The target is an XRE family transcriptional regulator, or possibly one domain of it. The binder is an 89-residue minibinder.

Target sequence: MKDTVTIPRAEYEALIAARDDHEDMQAVADHLADPQEGLPHELMKRLIDGESPLSVYRQWRGFNQSSLSRASGVNRVQIADIEAGRSKGSVATLKKLAEALNVSIDDLV

Starting binder: MKKKKKKKKRREKRKKKKERLKELLKILLKQALKTGEIYFLSPAFSRLAYRLWPTMVYLESDPPSPPEPTTRELREEIYKIYEELKKKQ

Here is the predicted structure of the unmutated complex.
Amino acid sequence: MKDTVTIPRAEYEALIAARDDHEDMQAVADHLADPQEGLPHELMKRLIDGESPLSVYRQWRGFNQSSLSRASGVNRVQIADIEAGRSKGSVATLKKLAEALNVSIDDLV
Amino acid sequence: MKKKKKKKKRREKRKKKKERLKELLKILLKQALKTGEIYFLSPAFSRLAYRLWPTMVYLESDPPSPPEPTTRELREEIYKIYEELKKKQ
Repeated sequence: MKDTVTIPRAEYEALIAARDDHEDMQAVADHLADPQEGLPHELMKRLIDGESPLSVYRQWRGFNQSSLSRASGVNRVQIADIEAGRSKGSVATLKKLAEALNVSIDDLV
Repeated sequence: MKKKKKKKKRREKRKKKKERLKELLKILLKQALKTGEIYFLSPAFSRLAYRLWPTMVYLESDPPSPPEPTTRELREEIYKIYEELKKKQ
């Protein structure tokens, strides 16, 4: 079964670059057609300045530590420890928090 | 002489790739200027930021595979571009 071709390396690299460029433009077009929820500028500054992501996202979603504890099933003291930097939290713990806050685990680290 | 010329050609190619990816990211960030929000972590932002990152770190050399950026590093880079656009308003 012949499903291969041989082409110059430069031609192959040009084809890959063109495919990558197309995918980049498609991603932009998809975003513009269906914009997703955005993080307010001031909260982005707080993340960049080094505030705990958990604290920033918790406040953005309208939770205090007690209400996030109830919504996520994570102990309130554990939430406080993570926000203070005393604990990193397990993957399982961060998953529960991310689900309650409707964000990804990558947002909270 | 051949190594110097080939290295210069590779640097120019990476610089053009960096500029193209940055311009695409600016299209997304112009929408953020209208709303005052940044759409970080959307598939489009994640793709462009991830593809842009190696051009920022290894533009001046021929490195092995670049390290993946942290979310913090991506946020900082995107925010810098956002502020540049805001100043040119």

The site spans an acidic helix (D20 to L32), a loop (P35 to L39), a largely nonpolar patch around M44 and I48, and the C-terminal end around D107. All structures and binding outcomes here are computed, not measured. Mutations are always in the binder, and each round builds on the reference, the best design so far.

## Round 1

L28K, R75K and Y79Q replace a leucine against target V28 and H31, an arginine paired with target D107, and a tyrosine on target M44, K45 and I48. The predicted interaction is greatly weakened. No reliable pose emerges, perhaps because two nonpolar surfaces turn polar.

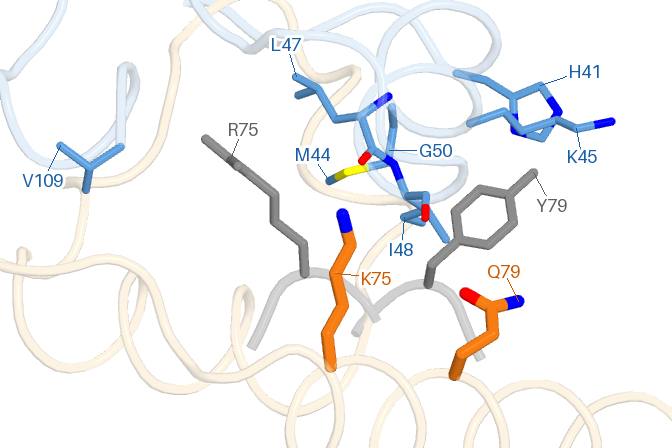
R75K and Y79Q overlaid on the earlier pose near target M44 and I48, with old side chains gray, new ones orange and target residues blue. Each close-up shows one of several predicted models, with close polar atoms joined by dashes; the text goes by what most predictions agree on, which may be fewer bonds.

## Round 2

E37L alters a contact with target G38 to P40, R47E replaces salt bridges to target E23 and D24, and E83V changes a residue without steady contact. The variant is expected to lose much affinity. Its placement is uncertain, plausibly because glutamate at 47 repels the acidic helix.

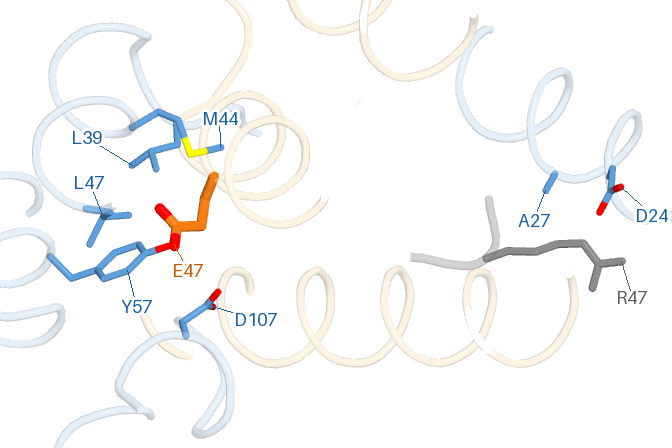
R47E overlaid on the earlier pose, with target D24 and A27.

## Round 3

R47E returns with G36E, Y39L and R75L. Binder G36 bonds to the backbone of target H41, Y39 touches target H31 and the loop, and R75 pairs with target D107. The set seems to hurt predicted binding. No dependable pose results, and losing two arginines that face acids is a likely cause.

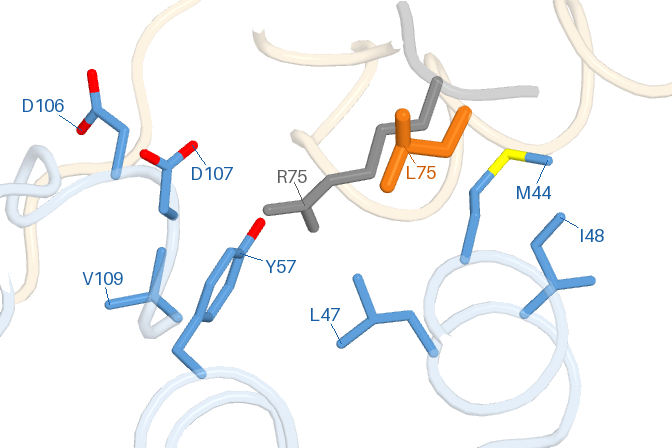
R75L with target M44, L47 and D107.

## Round 4

F40H and L41M change residues resting on target M44 and D107, respectively. S46K replaces a serine without steady contact, and R51K an arginine paired with target D20 and D24. Introducing them increases predicted affinity, and all four enter the reference.

Binder H40 hydrogen-bonds to target Y57, M41 reaches target Y57, W60 and V103, and K46 engages target S104 and D107. Binder K51 keeps both salt bridges, and K17 gains others. The added polar bonds and packing probably share the credit.

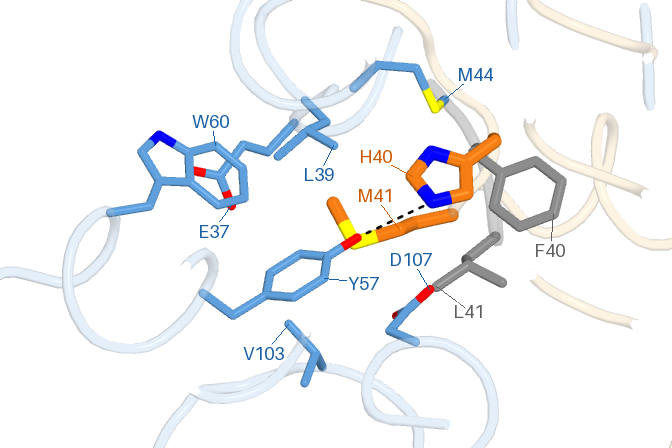
L41M and F40H with target Y57, W60 and V103.

## Round 5

A32Y replaces an alanine without steady contact, S42Y a serine bonded to target H31, and T71N a threonine against target V109. The modelled interaction is strengthened, and this variant becomes the reference.

Binder Y32 hydrogen-bonds to target H31 and the Q36 backbone, while Y42 lies against H31 and bonds to the target's E37 backbone. Binder N71 bonds to the backbone of target D106 and V109. The tyrosines likely suit this exposed loop by offering both a broad ring and a hydroxyl.

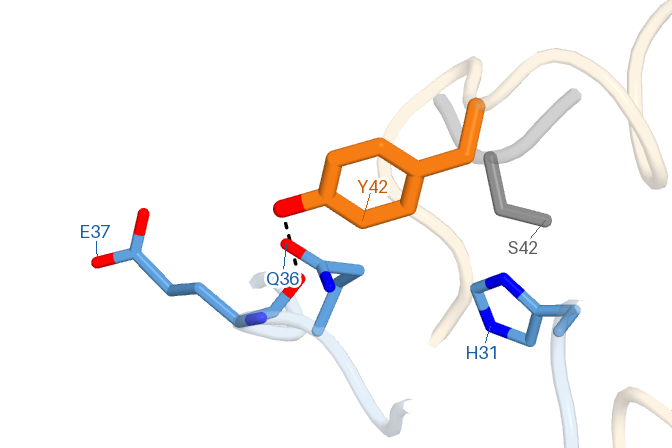
S42Y with target H31, Q36 and E37.

## Round 6

E37K and H40F alter residues touching the target loop, with H40 also against target Y57 and W60. N71P and R72S replace hydrogen-bond partners of target D106 and I48. The variant is predicted to lose considerable affinity. No pose is trustworthy, and one suspect is proline, which cannot donate a backbone hydrogen bond.

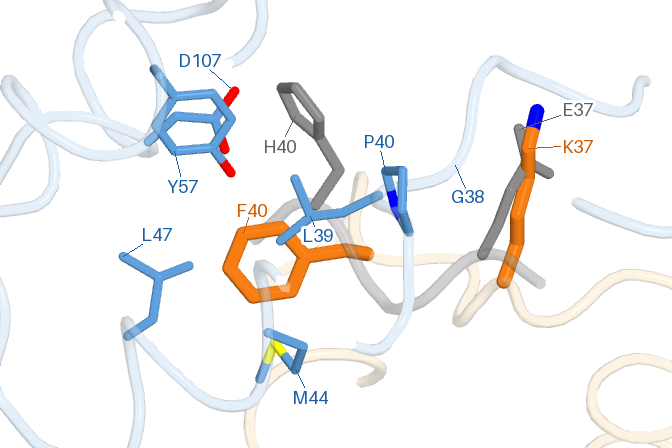
H40F and E37K with target G38, L39 and Y57.

## Round 7

I38V and H40M change residues packed on target L39, N71F changes a partner of target D106 and V109, and V57M lies off the interface. The combination seems very harmful to predicted binding. Binder M40 only grazes target D107, and F71 packs without hydrogen bonds, suggesting that nonpolar substitutes serve these positions poorly.

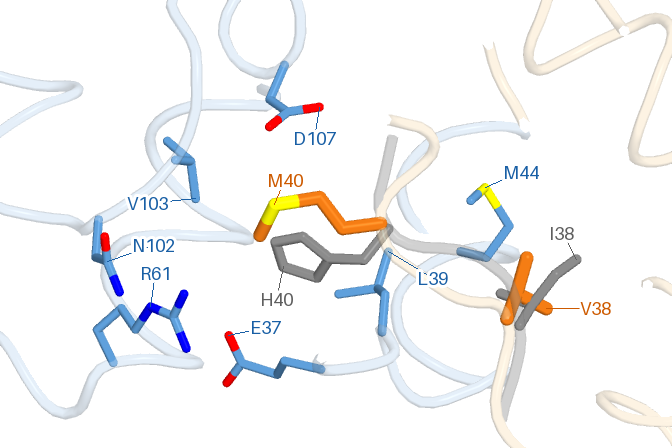
H40M and I38V with target L39, M44 and D107.

## Round 8

K17Y replaces a lysine paired with target D20, D21 and D24. L24F enlarges a contact with target M25 and V28, and E37P alters one with target G38 and L39. Introducing them sharply decreases predicted affinity. With no reliable pose, crowding and loop strain remain only guesses.

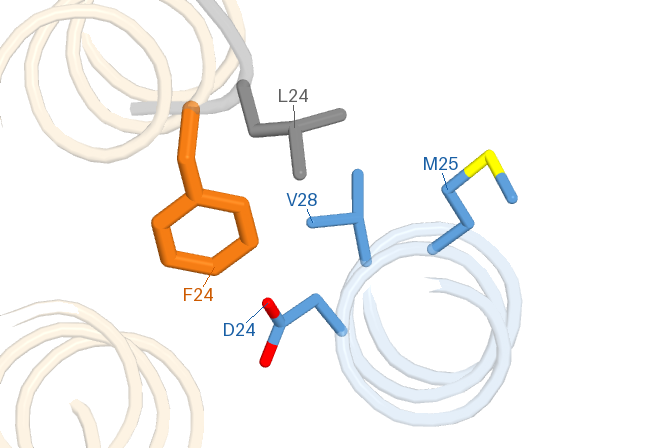
L24F overlaid on the earlier pose, with target D24, M25 and V28.

## Round 9

Y32M replaces the tyrosine bonded to target H31 and Q36, and R47Y the arginine paired with target D20, E23 and D24. Y50Q and V57T change residues without steady contacts. The computed interaction is much weaker. The binder finds no convincing placement, probably for want of those polar anchors.

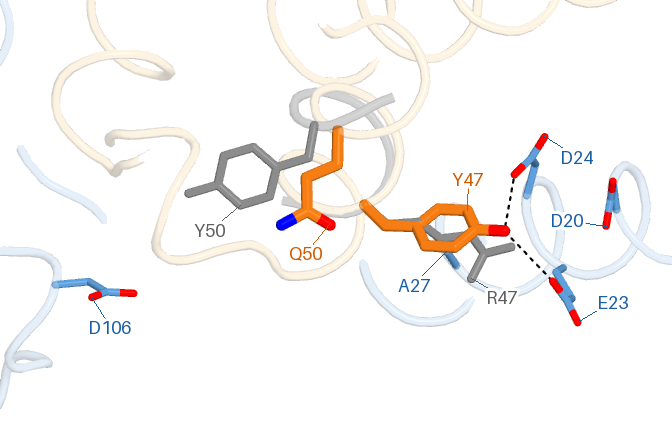
R47Y and Y50Q with target D20, E23 and D24.

## Round 10

E37K, R47A and R72A change contacts with the target's loop, acidic helix and I48, respectively. The variant is expected to lose substantial affinity. Binder K37 still touches target G38, but neither alanine holds a contact, which points toward the missing arginines.

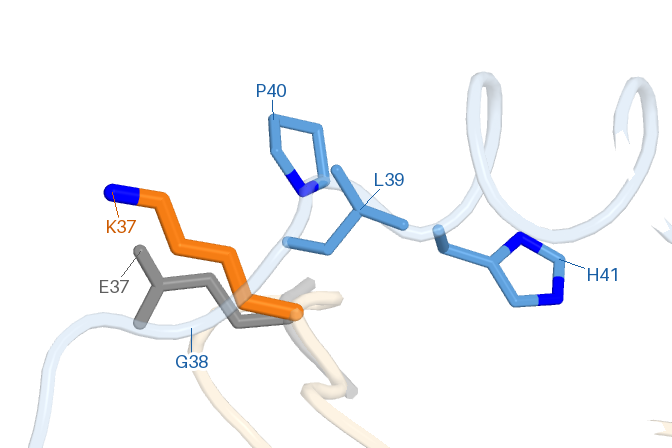
E37K with target G38, L39 and P40.

## Round 11

I38S replaces an isoleucine on target L39 and M44, K51R restores arginine opposite target D20 and D24, and K88E lies off the interface. Together they seem to help predicted binding, and all three are carried forward.

Binder S38 keeps the backbone bond to target L39 and adds a hydrogen bond to target H41, a plausible source of the gain. Binder R51 adds packing on D20, and H40 bonds to target Y57 again. Binder K17 loses its salt bridges, so they appear dispensable.

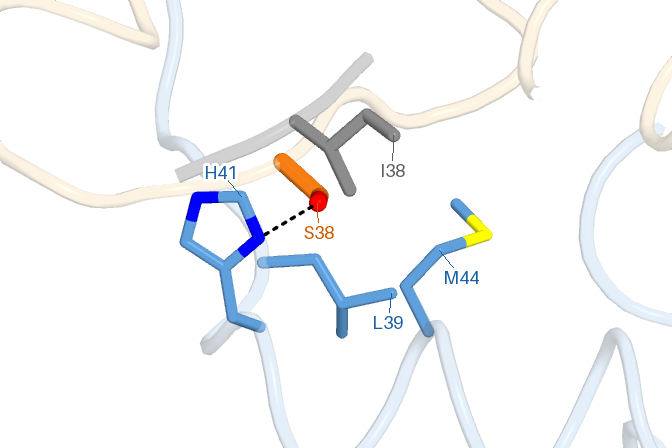
I38S with target L39, H41 and M44.

## Round 12

L28A and F45Y alter residues against target H31, E37S one on target G38, and H40F the histidine bonded to target G38 and Y57. Introducing them greatly decreases predicted affinity. The pose shifts, binder A28 makes only faint contact, and F40 moves to target H41 and M44. Lost packing and hydrogen bonds may both contribute.

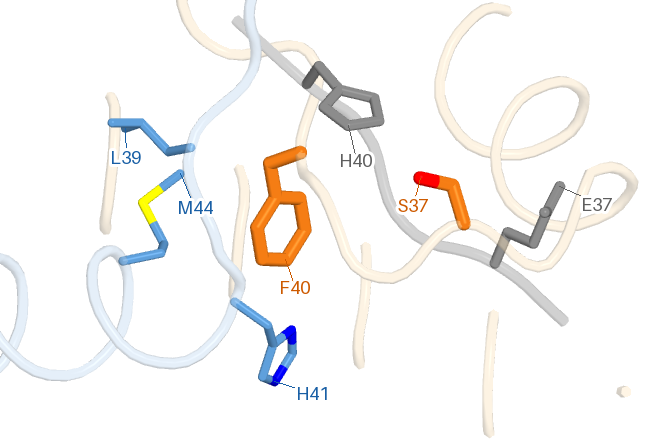
H40F and E37S with target L39, H41 and M44, the old binder overlaid on the new pose.

## Round 13

K17E changes a residue now without steady contact, while R47L and R51K replace arginines sharing target D24. The predicted interaction is severely weakened, leaving no credible pose. Lysine at 51 was tolerated earlier, so the likelier causes are the charge lost at 47 and the new acid at 17.

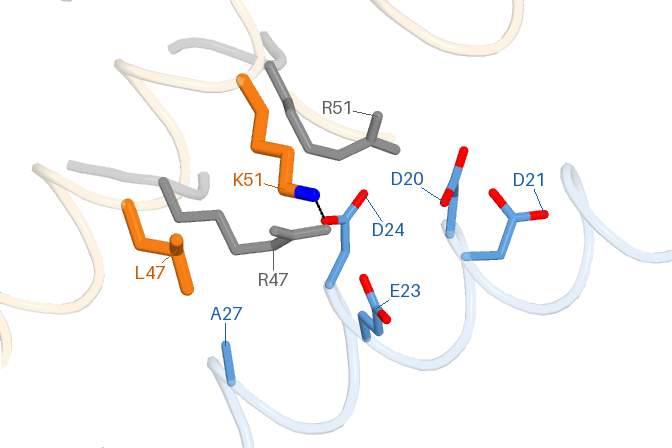
R47L and R51K with target D20, E23 and D24.

## Round 14

Y32S, S38I and H40F replace hydrogen-bond partners of target H31, H41 and Y57, respectively. The variant is predicted to lose much of its affinity. Binder S32 loses contact and F40 merely brushes target M44 and D107. Binder I38 still packs much as in earlier references, so the other two look more costly.

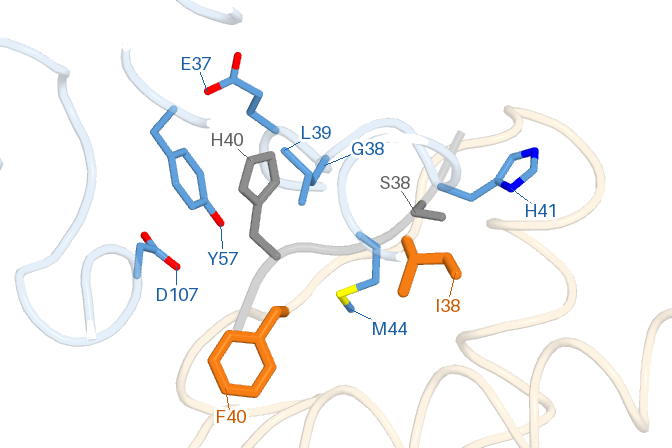
S38I and H40F with target H41, M44 and Y57.

## Round 15

M41F and R75G change residues bonded to the target's C-terminal end, R47H the partner of target E23 and D24, and E76D a marginal contact with target I48. The set seems to hurt predicted binding badly. No reliable pose forms, perhaps because neither histidine nor glycine supplies arginine's reach and charge.

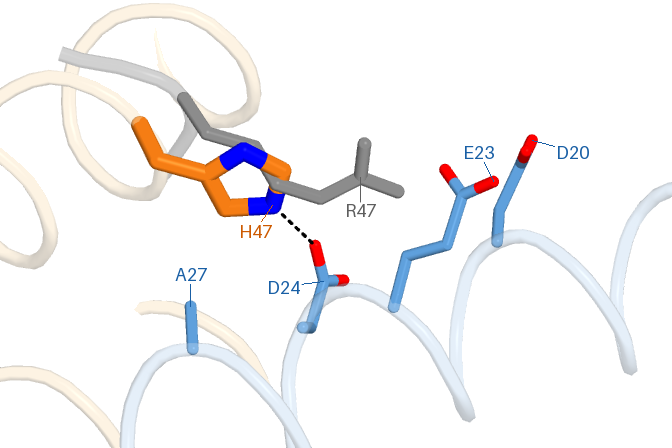
R47H with target D20, E23 and D24.

## Round 16

L28S replaces the leucine on target V28, H31 and L32, S38A the serine bonded to target H41, and Y79M the tyrosine on target M44 and I48. Introducing them markedly decreases predicted affinity. Binder M79 packs broadly, but S28 loses contact and A38 loses its hydrogen bonds, the likelier costs.

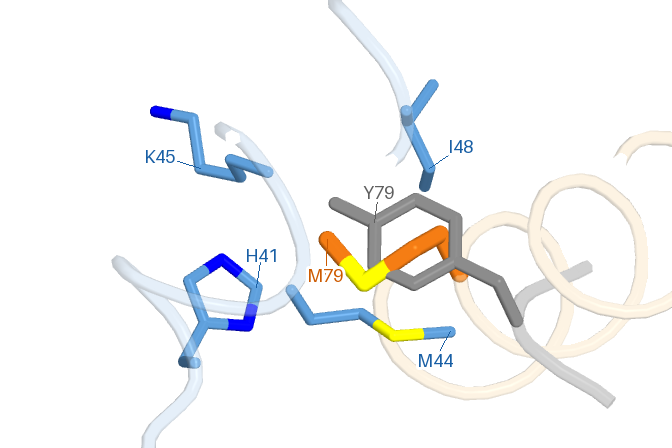
Y79M with target H41, M44, K45 and I48.

## Round 17

Q31S and Y39L shrink residues on target L32 and M44, and R47N replaces the partner of target E23 and D24. The modelled interaction is greatly weakened. Binder L39 gains a backbone bond to target H41, but N47 holds no contact, probably being too short and lacking charge.

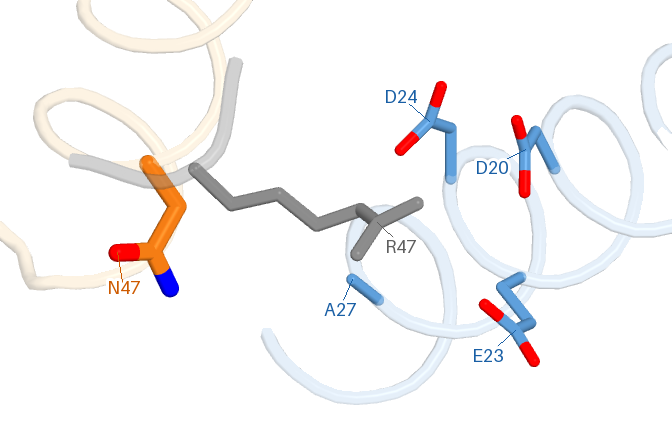
R47N with target D20, E23 and D24.

## What the predictions favor

The best design comes from round 11 and has far better predicted binding than the start, with a confidently modelled interface. It carries I38S, F40H, L41M, S46K, A32Y, S42Y, T71N and K88E.

Final binder: MKKKKKKKKRREKRKKKKERLKELLKILLKQYLKTGESYHMYPAFKRLAYRLWPTMVYLESDPPSPPEPTNRELREEIYKIYEELKKEQ

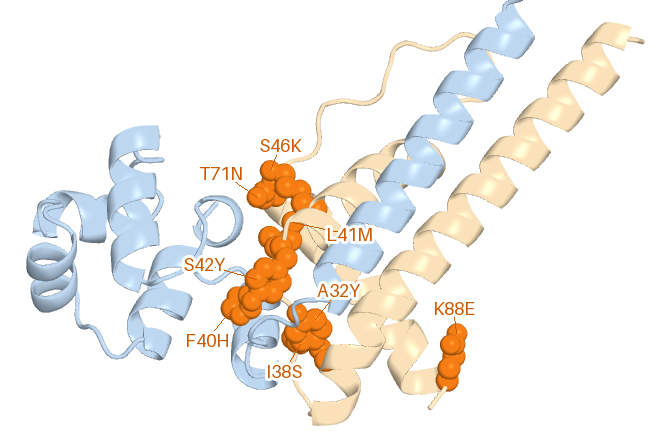
The final complex, with the target pale blue, the binder pale orange and changed side chains as orange spheres.

No mutation was tested alone, so these preferences are inferences. The predictions favor long, positive side chains at binder positions 20, 47 and 51, facing the acidic helix. Every variant lacking R47 fares worse, whereas 51 accepts lysine or arginine. At the target's C-terminal end, they favor binder K46, N71 and R75 for salt bridges and hydrogen bonds.

Around the target's loop, they favor side chains that both pack and hydrogen-bond: tyrosines at binder 32 and 42, serine at 38 and histidine at 40, with a backbone bond from 38 to target L39. Nonpolar packing comes from binder L28 on target V28 and L32, and from binder Y39 and Y79 on target M44.

The changes to avoid are acidic or neutral residues at 47, nonpolar replacements for H40, small or charged residues at 28, and loss of Y32 or R75.